# A helical minibinder at the surface of a WYL domain-containing protein

The starting design is a 75-residue minibinder that lays its second and third helices across strands and loops of its target, a WYL domain-containing protein from Betaproteobacteria. All structures and binding effects described here are computed, not measured.

Target sequence: MEMEEKICKAIHEKKLLGFYYQGHYRIVEPHIYGISVDDRQLLGYQVAGKSANDKILSWRRFKLSEIHYLKVRSRKFAGARQSGEPKAWERYIAIVE

Starting binder sequence: QELRERLEEYEERLEAAKNMSPDERDEFMVFFLDRLAKYARGLGEDSPEFDELFEEAVDVADEKDEEEEEEEEEQ

Folding the sequences together gives this model.
């Protein structure tokens, strides 16, 4: 299964993702996958990994090309959060509800 | 060889730690995987072996999470 398909599936099923990004393993709630700044990106709420002390900055954008070893976890999350989506995307491919 | 021993130790700790919450297990796994990656880079090799061990470590954590969900629903 392609990484893009795994991300979309996890968004629709409300499952956490685990992956390496910029040398650190992270566990993330996937919220939006789409195209932003002419690039394929994932907006996620990071719940574990580097910067665990920084909960205010838990929302992160992840460039698809820099995500490695992505695996869909069996553990689920509650769904969309009220805050953390500061601006519109060029194209939405999947959005968590 | 040494990576496999570390994975086995990780699996044993997860099996023994029944009172660890899913959040604590995730933080332990992140800690383990970050150290495993640094150790593998120090050896200078073997991306395929690391890939296999990475997948196995995540699978073990998922099994524990699923087991605890079933137990909670029964109560």
């Amino acid at each position: 299964m392609e990484m893009e398909e795994k991300i979309c599936k996890a968004i629709h099923e409300k499952k956490l993702l685990g992956f390496y990004y910029q040398g650190h393993y992270r566990i993330v709630e996937p919220h939006i996958y789409g195209i932003s700044v002419d690039d394929r990106q994932l907006l996620g709420y990071q719940v574990a990994g580097k910067s665990a002390n920084d909960k205010i900055l838990s929302w992160r954008r992840f460039k698809l090309s820099e995500i490695h070893y992505l695996k869909v976890r069996s553990r689920k999350f509650a769904g969309a959060r009220q805050s953390g989506e500061p601006k519109a995307w060029e194209r939405y491919i999947a959005i968590v509800e | 060889q040494e990576l496999r021993e570390r994975l086995e130790e990780y699996e044993e700790r997860l099996e023994a730690a029944k009172n660890m919450s899913p959040d604590e297990r995730d933080e332990f796994m992140v800690f383990f995987l970050d150290r495993l990656a640094k150790y593998a880079r120090g050896l200078g090799e073997d991306s395929p072996e690391f890939d296999e061990l990475f997948e196995e470590a995540v699978d073990v954590a998922d099994e524990k999470d699923e087991e605890e969900e079933e137990e909670e629903e029964e109560q």

On binder helix 2, P22, D23 and D26 meet target R75, while M29, V30, L33, D34 and A37 cover a patch around target Y20, Y25 and I27. On binder helix 3, F50 and F54 rest against target Y20 and Y69. Further along, binder E55 and D59 form salt bridges with target K71, and binder D62 and D65 with target R73. Each mutant is built on, and compared with, the best design so far, called the current lead.

## The basic loop and the strand surface

Consider D62N, which is predicted to weaken binding relative to the starting design. Binder D62, on helix 3, lies against target R73 and S74 and pairs with the arginine's charge. Asparagine is similar in size but neutral, and the mutant cannot be placed reliably on the target. Loss of the salt bridge is a plausible cause, and the mutation is dropped.

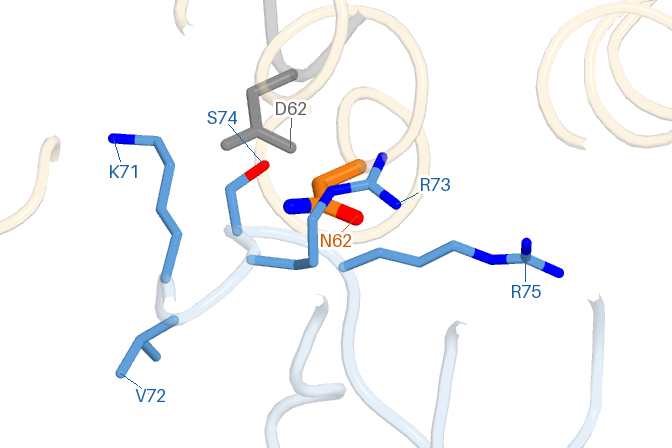
D62N overlaid on the earlier pose near target R73 and S74, with the old side chain gray, the new one orange and target residues blue. Here and below, any dashes link polar atoms that lie close in one sampled model; a bond that most other predictions lack is treated as absent in the text.

Predicted affinity after D26E/D34N/F50W is reduced. In the lead, binder D26 touches target I27 and bridges to R73 and R75, binder D34 hydrogen-bonds to the backbone of target Y25, and binder F50 sits on target Y20 and Y69. The mutations lengthen one acid, neutralize another and enlarge the ring. No dependable complex emerges to separate their effects, and the starting design remains the lead.

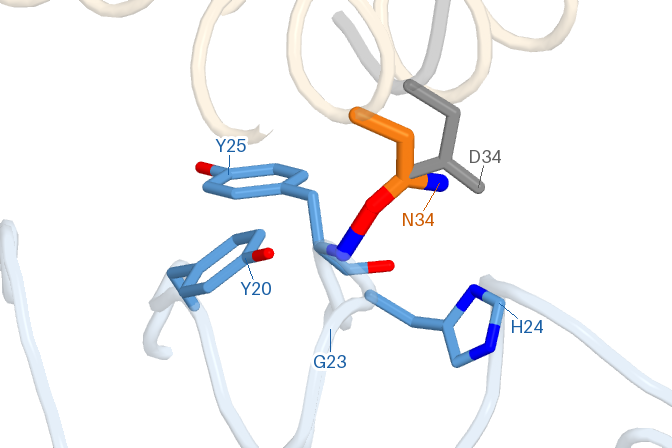
D34N beside target Y20, G23, H24 and Y25.

V30Q is a predicted regression from the current lead. Binder V30, on helix 2, nestles among target Y25, I27, A48 and G49. Glutamine would bring a longer, polar side chain into this largely nonpolar site, which may explain why the mutant's binding mode is uncertain. Valine stays.

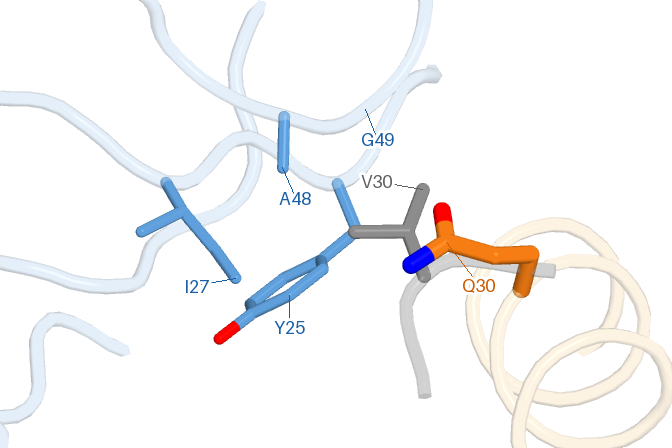
V30Q among target Y25, I27, A48 and G49.

Consider E27Q/F54V/D62N, which is expected to improve binding. On binder helix 2, E27 has no persistent partner, whereas Q27 hydrogen-bonds to the backbone of target V47 and leans on A48. On helix 3, binder F54 covers target Y20, Y25 and Y69, while the smaller V54 meets target K71. Binder N62 trades the salt bridge for hydrogen bonds to target R73 and the S74 backbone, and binder M29 loses touch with target I27. Because D62N alone is unfavorable, the gain probably comes from Q27, V54 or the combination. All three mutations pass into the new lead.

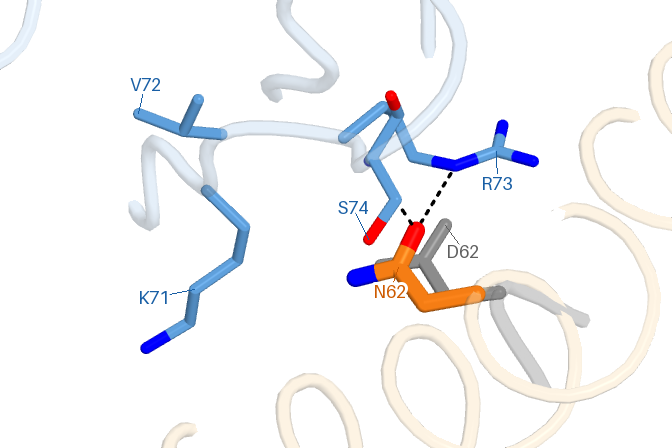
D62N beside target K71, V72, R73 and S74.

## The tyrosine patch and its charged border

Computed affinity after D65E is sharply reduced. Binder D65, on helix 3, forms a salt bridge with target R73 and lies against R75. Glutamate preserves the charge and adds only a methylene, yet no credible bound arrangement is found. This suggests that reach matters here as well as charge, and aspartate is retained.

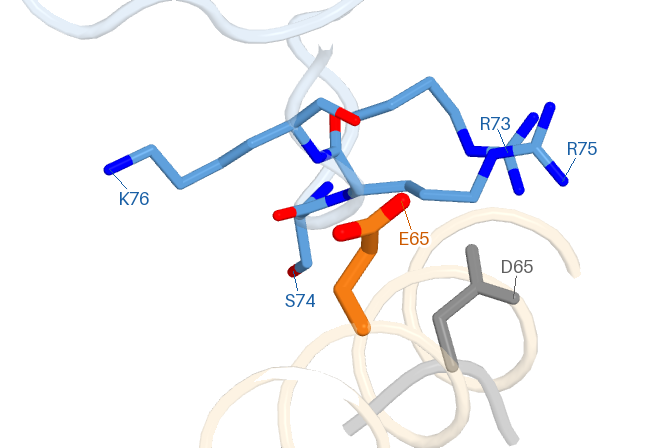
D65E overlaid on the earlier pose near target R73, S74 and R75.

F50L is a large predicted step back from the current lead. The ring of binder F50, on helix 3, contacts target Y20 and Y69. Leucine is also hydrophobic but lacks a broad, flat face, and the mutant has no well-defined position on the target. The tyrosines may need an aromatic partner, and F50 stays.

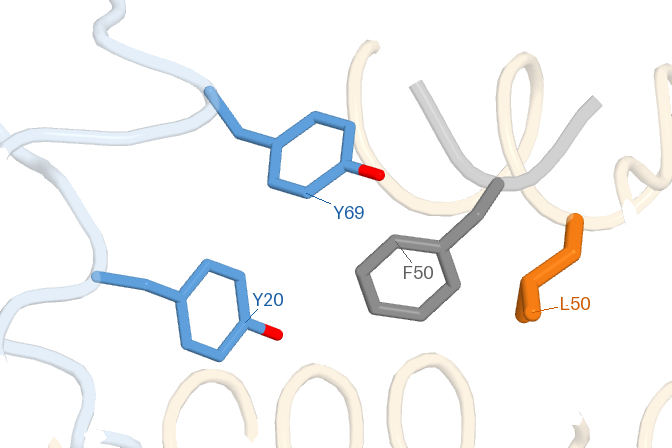
F50L overlaid on the earlier pose beside target Y20 and Y69.

Consider M29Q/A37E/V58I, which is modelled to worsen binding. On binder helix 2, Q29 exchanges methionine's packing against target Y25 for a hydrogen bond to R73, and binder E37 touches target Y20 as alanine does. On helix 3, binder I58 keeps valine's contact with target K71 and also reaches Y25, while binder V54 gains target Y69. The added contacts do not account for the decline. Removing methionine or placing a charge against a ring could be costly, but neither is tested alone, and the set is discarded.

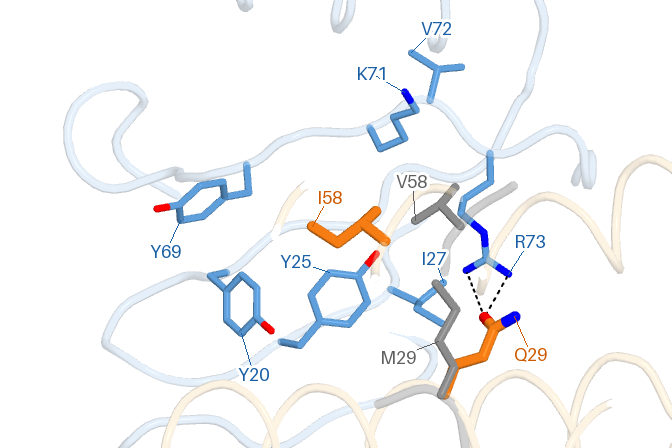
V58I and M29Q with target residues including Y25, I27, K71 and R73.

Predicted affinity after F50Y is greatly reduced. Tyrosine retains the ring that binder F50 presents to target Y20 and Y69, but the mutant fails to settle convincingly on the target. Its hydroxyl may lack room or a hydrogen-bonding partner. Together with the leucine result, this points to a site suited to a plain phenyl ring, which the lead keeps.

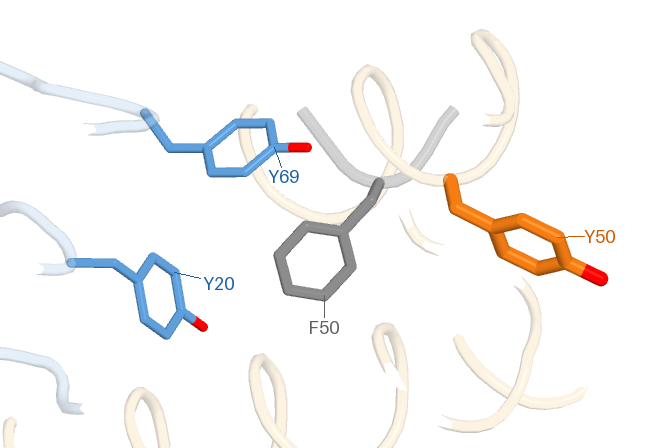
F50Y overlaid on the earlier pose beside target Y20 and Y69.

P22D/V54A/A61S falls far below the current lead in predicted binding. In the lead, binder P22 on helix 2 rests on target R75, while on helix 3 binder V54 meets target K71 and binder A61 only grazes target R73. Aspartate could in principle pair with the arginine, but the set also removes a rigid proline, trims a packing side chain and adds a hydroxyl. Without a trustworthy complex the cause remains open, and none is kept.

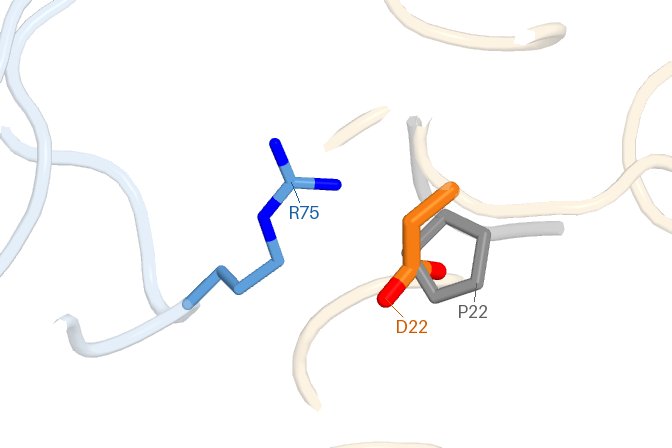
P22D beside target R75.

Consider V30T/E55Y/D65F, which is expected to weaken binding severely. Threonine puts a hydroxyl where binder V30 meets target Y25, I27, A48 and G49. The aromatic residues remove the charges through which binder E55 and D65 pair with target K71 and R73, respectively. Any of these changes could contribute, but the bound geometry is unresolved. The lead is unchanged.

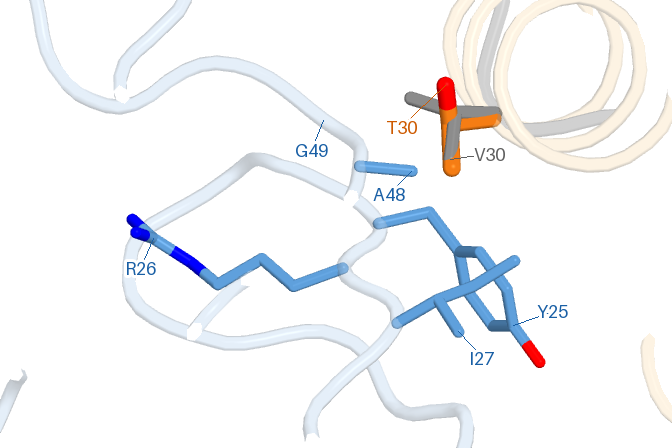
V30T near target Y25, I27, A48 and G49.

Modelled affinity after D26Y/L33V/F50Y is much lower, and the mutant has no reliable placement. Binder D26 loses the charge that engages target R73 and R75. Binder L33, whose side chain lies on target Y25 and whose backbone hydrogen-bonds to Y20, becomes a shorter residue less suited to a helix. Since F50Y alone is already very damaging at target Y20 and Y69, this rejected set says little about the other two mutations.

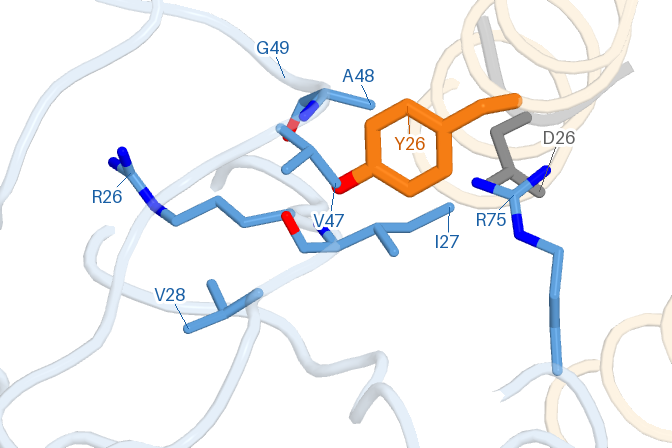
D26Y overlaid on the earlier pose near target I27, V47, A48 and R75.

## Polar contacts along helices 2 and 3

N62D is a predicted improvement on the current lead. Binder N62 hydrogen-bonds to target R73 and the S74 backbone. Aspartate keeps the backbone bond, restores the salt bridge to target R73 and adds a hydrogen bond to the S74 side chain, although binder M29 slips off target Y25. Aspartate thus outperforms asparagine in two backgrounds, which supports a role for negative charge here and shows that a favorable set can carry an unfavorable member. The reversion is kept, leaving E27Q/F54V as the lead.

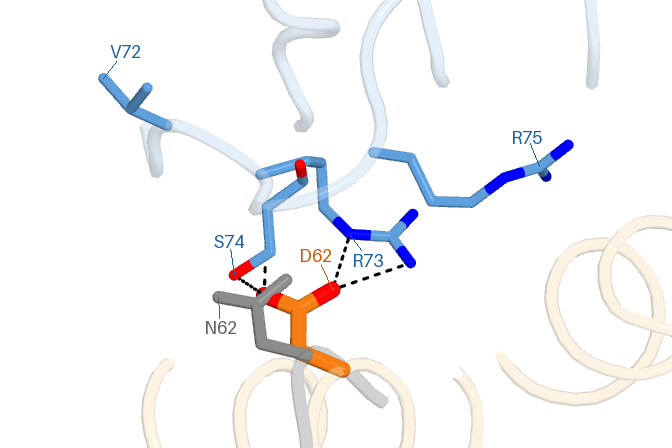
N62D beside target V72, R73, S74 and R75.

Consider L33H/E55K/E66N, which is predicted to impair binding heavily. Histidine makes the contact between binder L33 and target Y25 more polar. Lysine replaces the salt bridge from binder E55 to target K71 with a potentially repulsive pairing, and asparagine shortens the side chain through which binder E66 hydrogen-bonds to target S74. The complex is too uncertain to show which matters most, and the set is dropped.

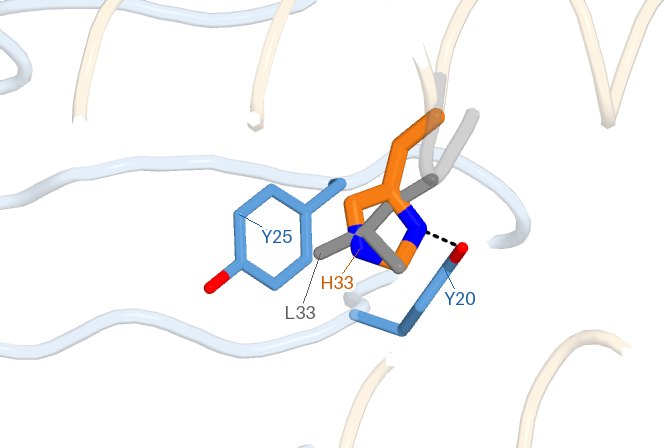
L33H beside target Y20 and Y25.

Computed affinity after D34S is improved. Binder D34, on helix 2, lies against target H24 and hydrogen-bonds to it and to the Y25 backbone. Serine keeps only the backbone bond. Nearby, binder A37 loses its packing against target Y20, while binder A40 gains target Y20 and Y69 and binder D46 gains target H68. The smaller side chain may let the end of the helix and the following loop settle closer to the target. D34S joins the lead.

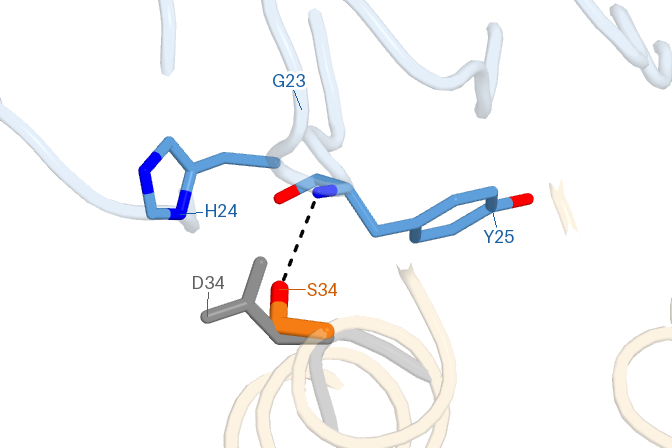
D34S beside target G23, H24 and Y25.

## The connecting loop and neighboring packing sites

R41K shows essentially no change from the current lead in predicted binding. This binder position lies in the loop between helices 2 and 3, and neither arginine nor lysine makes a lasting target contact. Binder M29, which touches target I27 again in the lead, loses that contact at no evident cost. The result fits a charge-preserving exchange outside the interface, and arginine stays.

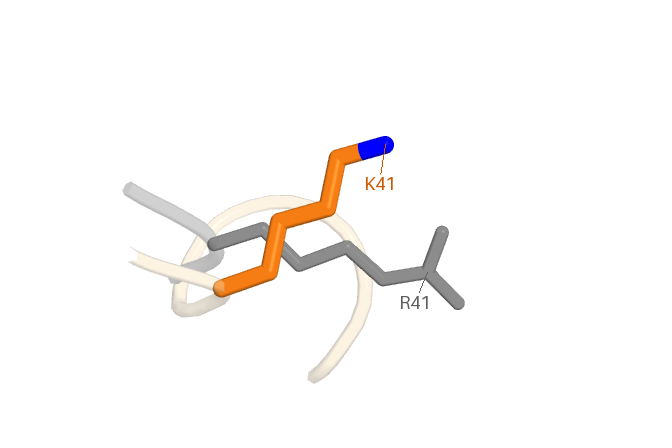
R41K, with no target residue near enough to be drawn.

Consider V58Q, which is modelled to worsen binding greatly. Binder V58, on helix 3, rests against target K71. Glutamine keeps that contact, reaches target Y25, and hydrogen-bonds to Y25 and the Y69 backbone. Around it, binder M29 moves from target I27 to Y25, binder A37 regains target Y20, and binder D51 hydrogen-bonds to target Y69, but binder A40 leaves target Y20 and Y69. The contacts alone do not explain so large a decline, though the new bonds may fail to repay the cost of burying an amide and shifting the packing. Valine is retained.

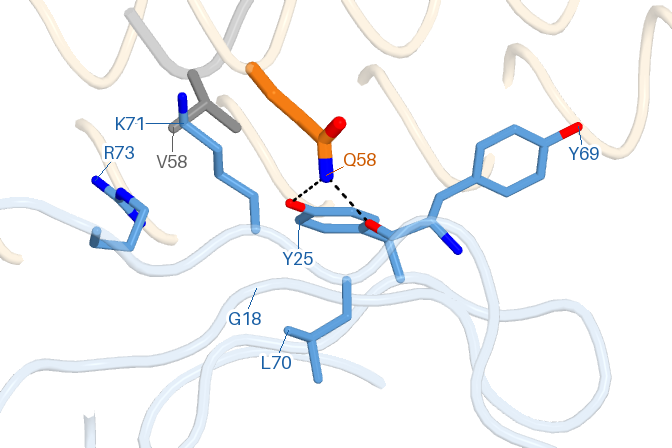
V58Q with target residues including Y25, Y69 and K71.

Predicted affinity after A37I is sharply reduced. Binder A37, on helix 2, only brushes target Y20 and G23, yet the isoleucine mutant finds no convincing fit. Light contact need not mean spare room, and a bulky, branched side chain could hold the helix away from the surface. Alanine stays.

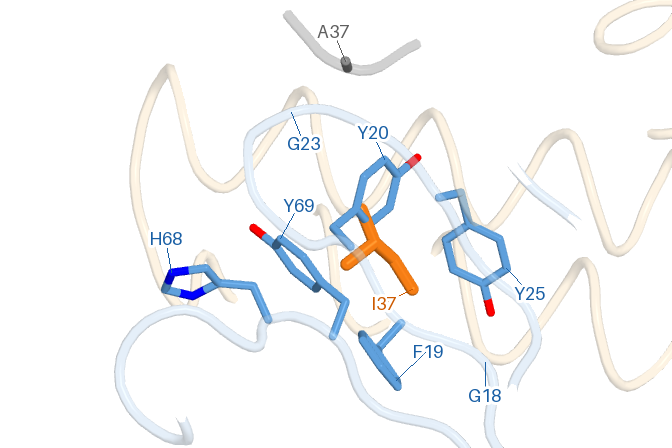
A37I overlaid on the earlier pose near target Y20, G23, Y25 and Y69.

F50L, now in the background containing binder S34 and D62, is again a large predicted regression. Binder F50 still sits on target Y20 and Y69, and leucine again leaves the binding mode undefined. The intervening gains apparently do not relieve the dependence on this ring, and the mutation is rejected.

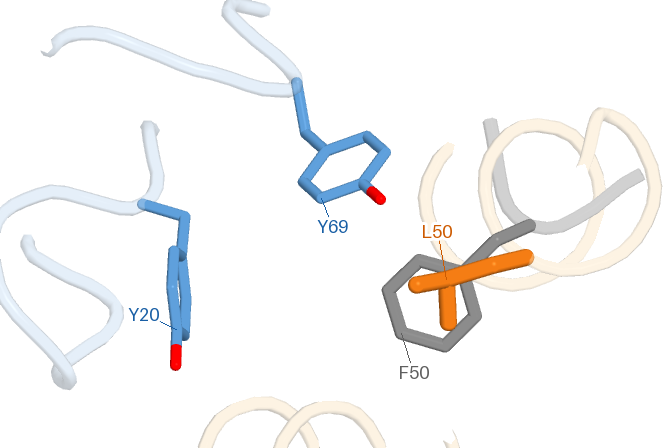
F50L beside target Y20 and Y69.

## The interface as a whole

The best design carries E27Q/D34S/F54V. It is predicted to bind far better than the starting design, and its interface is modelled with confidence.

Final binder sequence: QELRERLEEYEERLEAAKNMSPDERDQFMVFFLSRLAKYARGLGEDSPEFDELVEEAVDVADEKDEEEEEEEEEQ

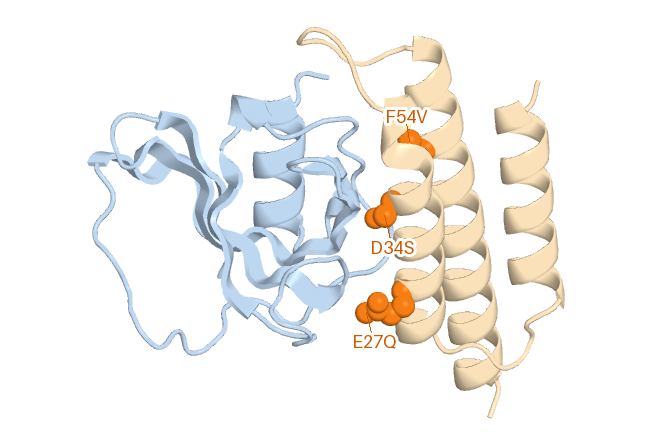
The final complex, with the target pale blue, the binder pale orange and side chains that differ from the start as orange spheres.

The predictions favor a closely fitted, nonpolar center over target Y20, Y25, I27 and Y69. The clearest preference is for phenylalanine at binder position 50, where neither leucine nor tyrosine substitutes. Valine is favored over glutamine at binder positions 30 and 58, and alanine over isoleucine at 37. Binder L33 and V54 add packing against target Y25, whose backbone is better served by serine than by aspartate at binder position 34. The separate merits of binder V54 and Q27 are unresolved, and Q27 has no steady contact in the final model.

Along the target's basic loop, the predictions favor acidic partners: binder D23 and D26 for target R75, binder D26, D62 and D65 for target R73, and binder D51 and E55 for target K71. Single mutations support aspartate at binder positions 62 and 65, while the case for the others rests on modelled contacts and, for some, combined mutations. On this computed evidence, a binder should avoid neutralizing D62, lengthening D65, altering the F50 ring, crowding position 37, or replacing the valines at 30 and 58 with long polar side chains, even ones that offer new hydrogen bonds.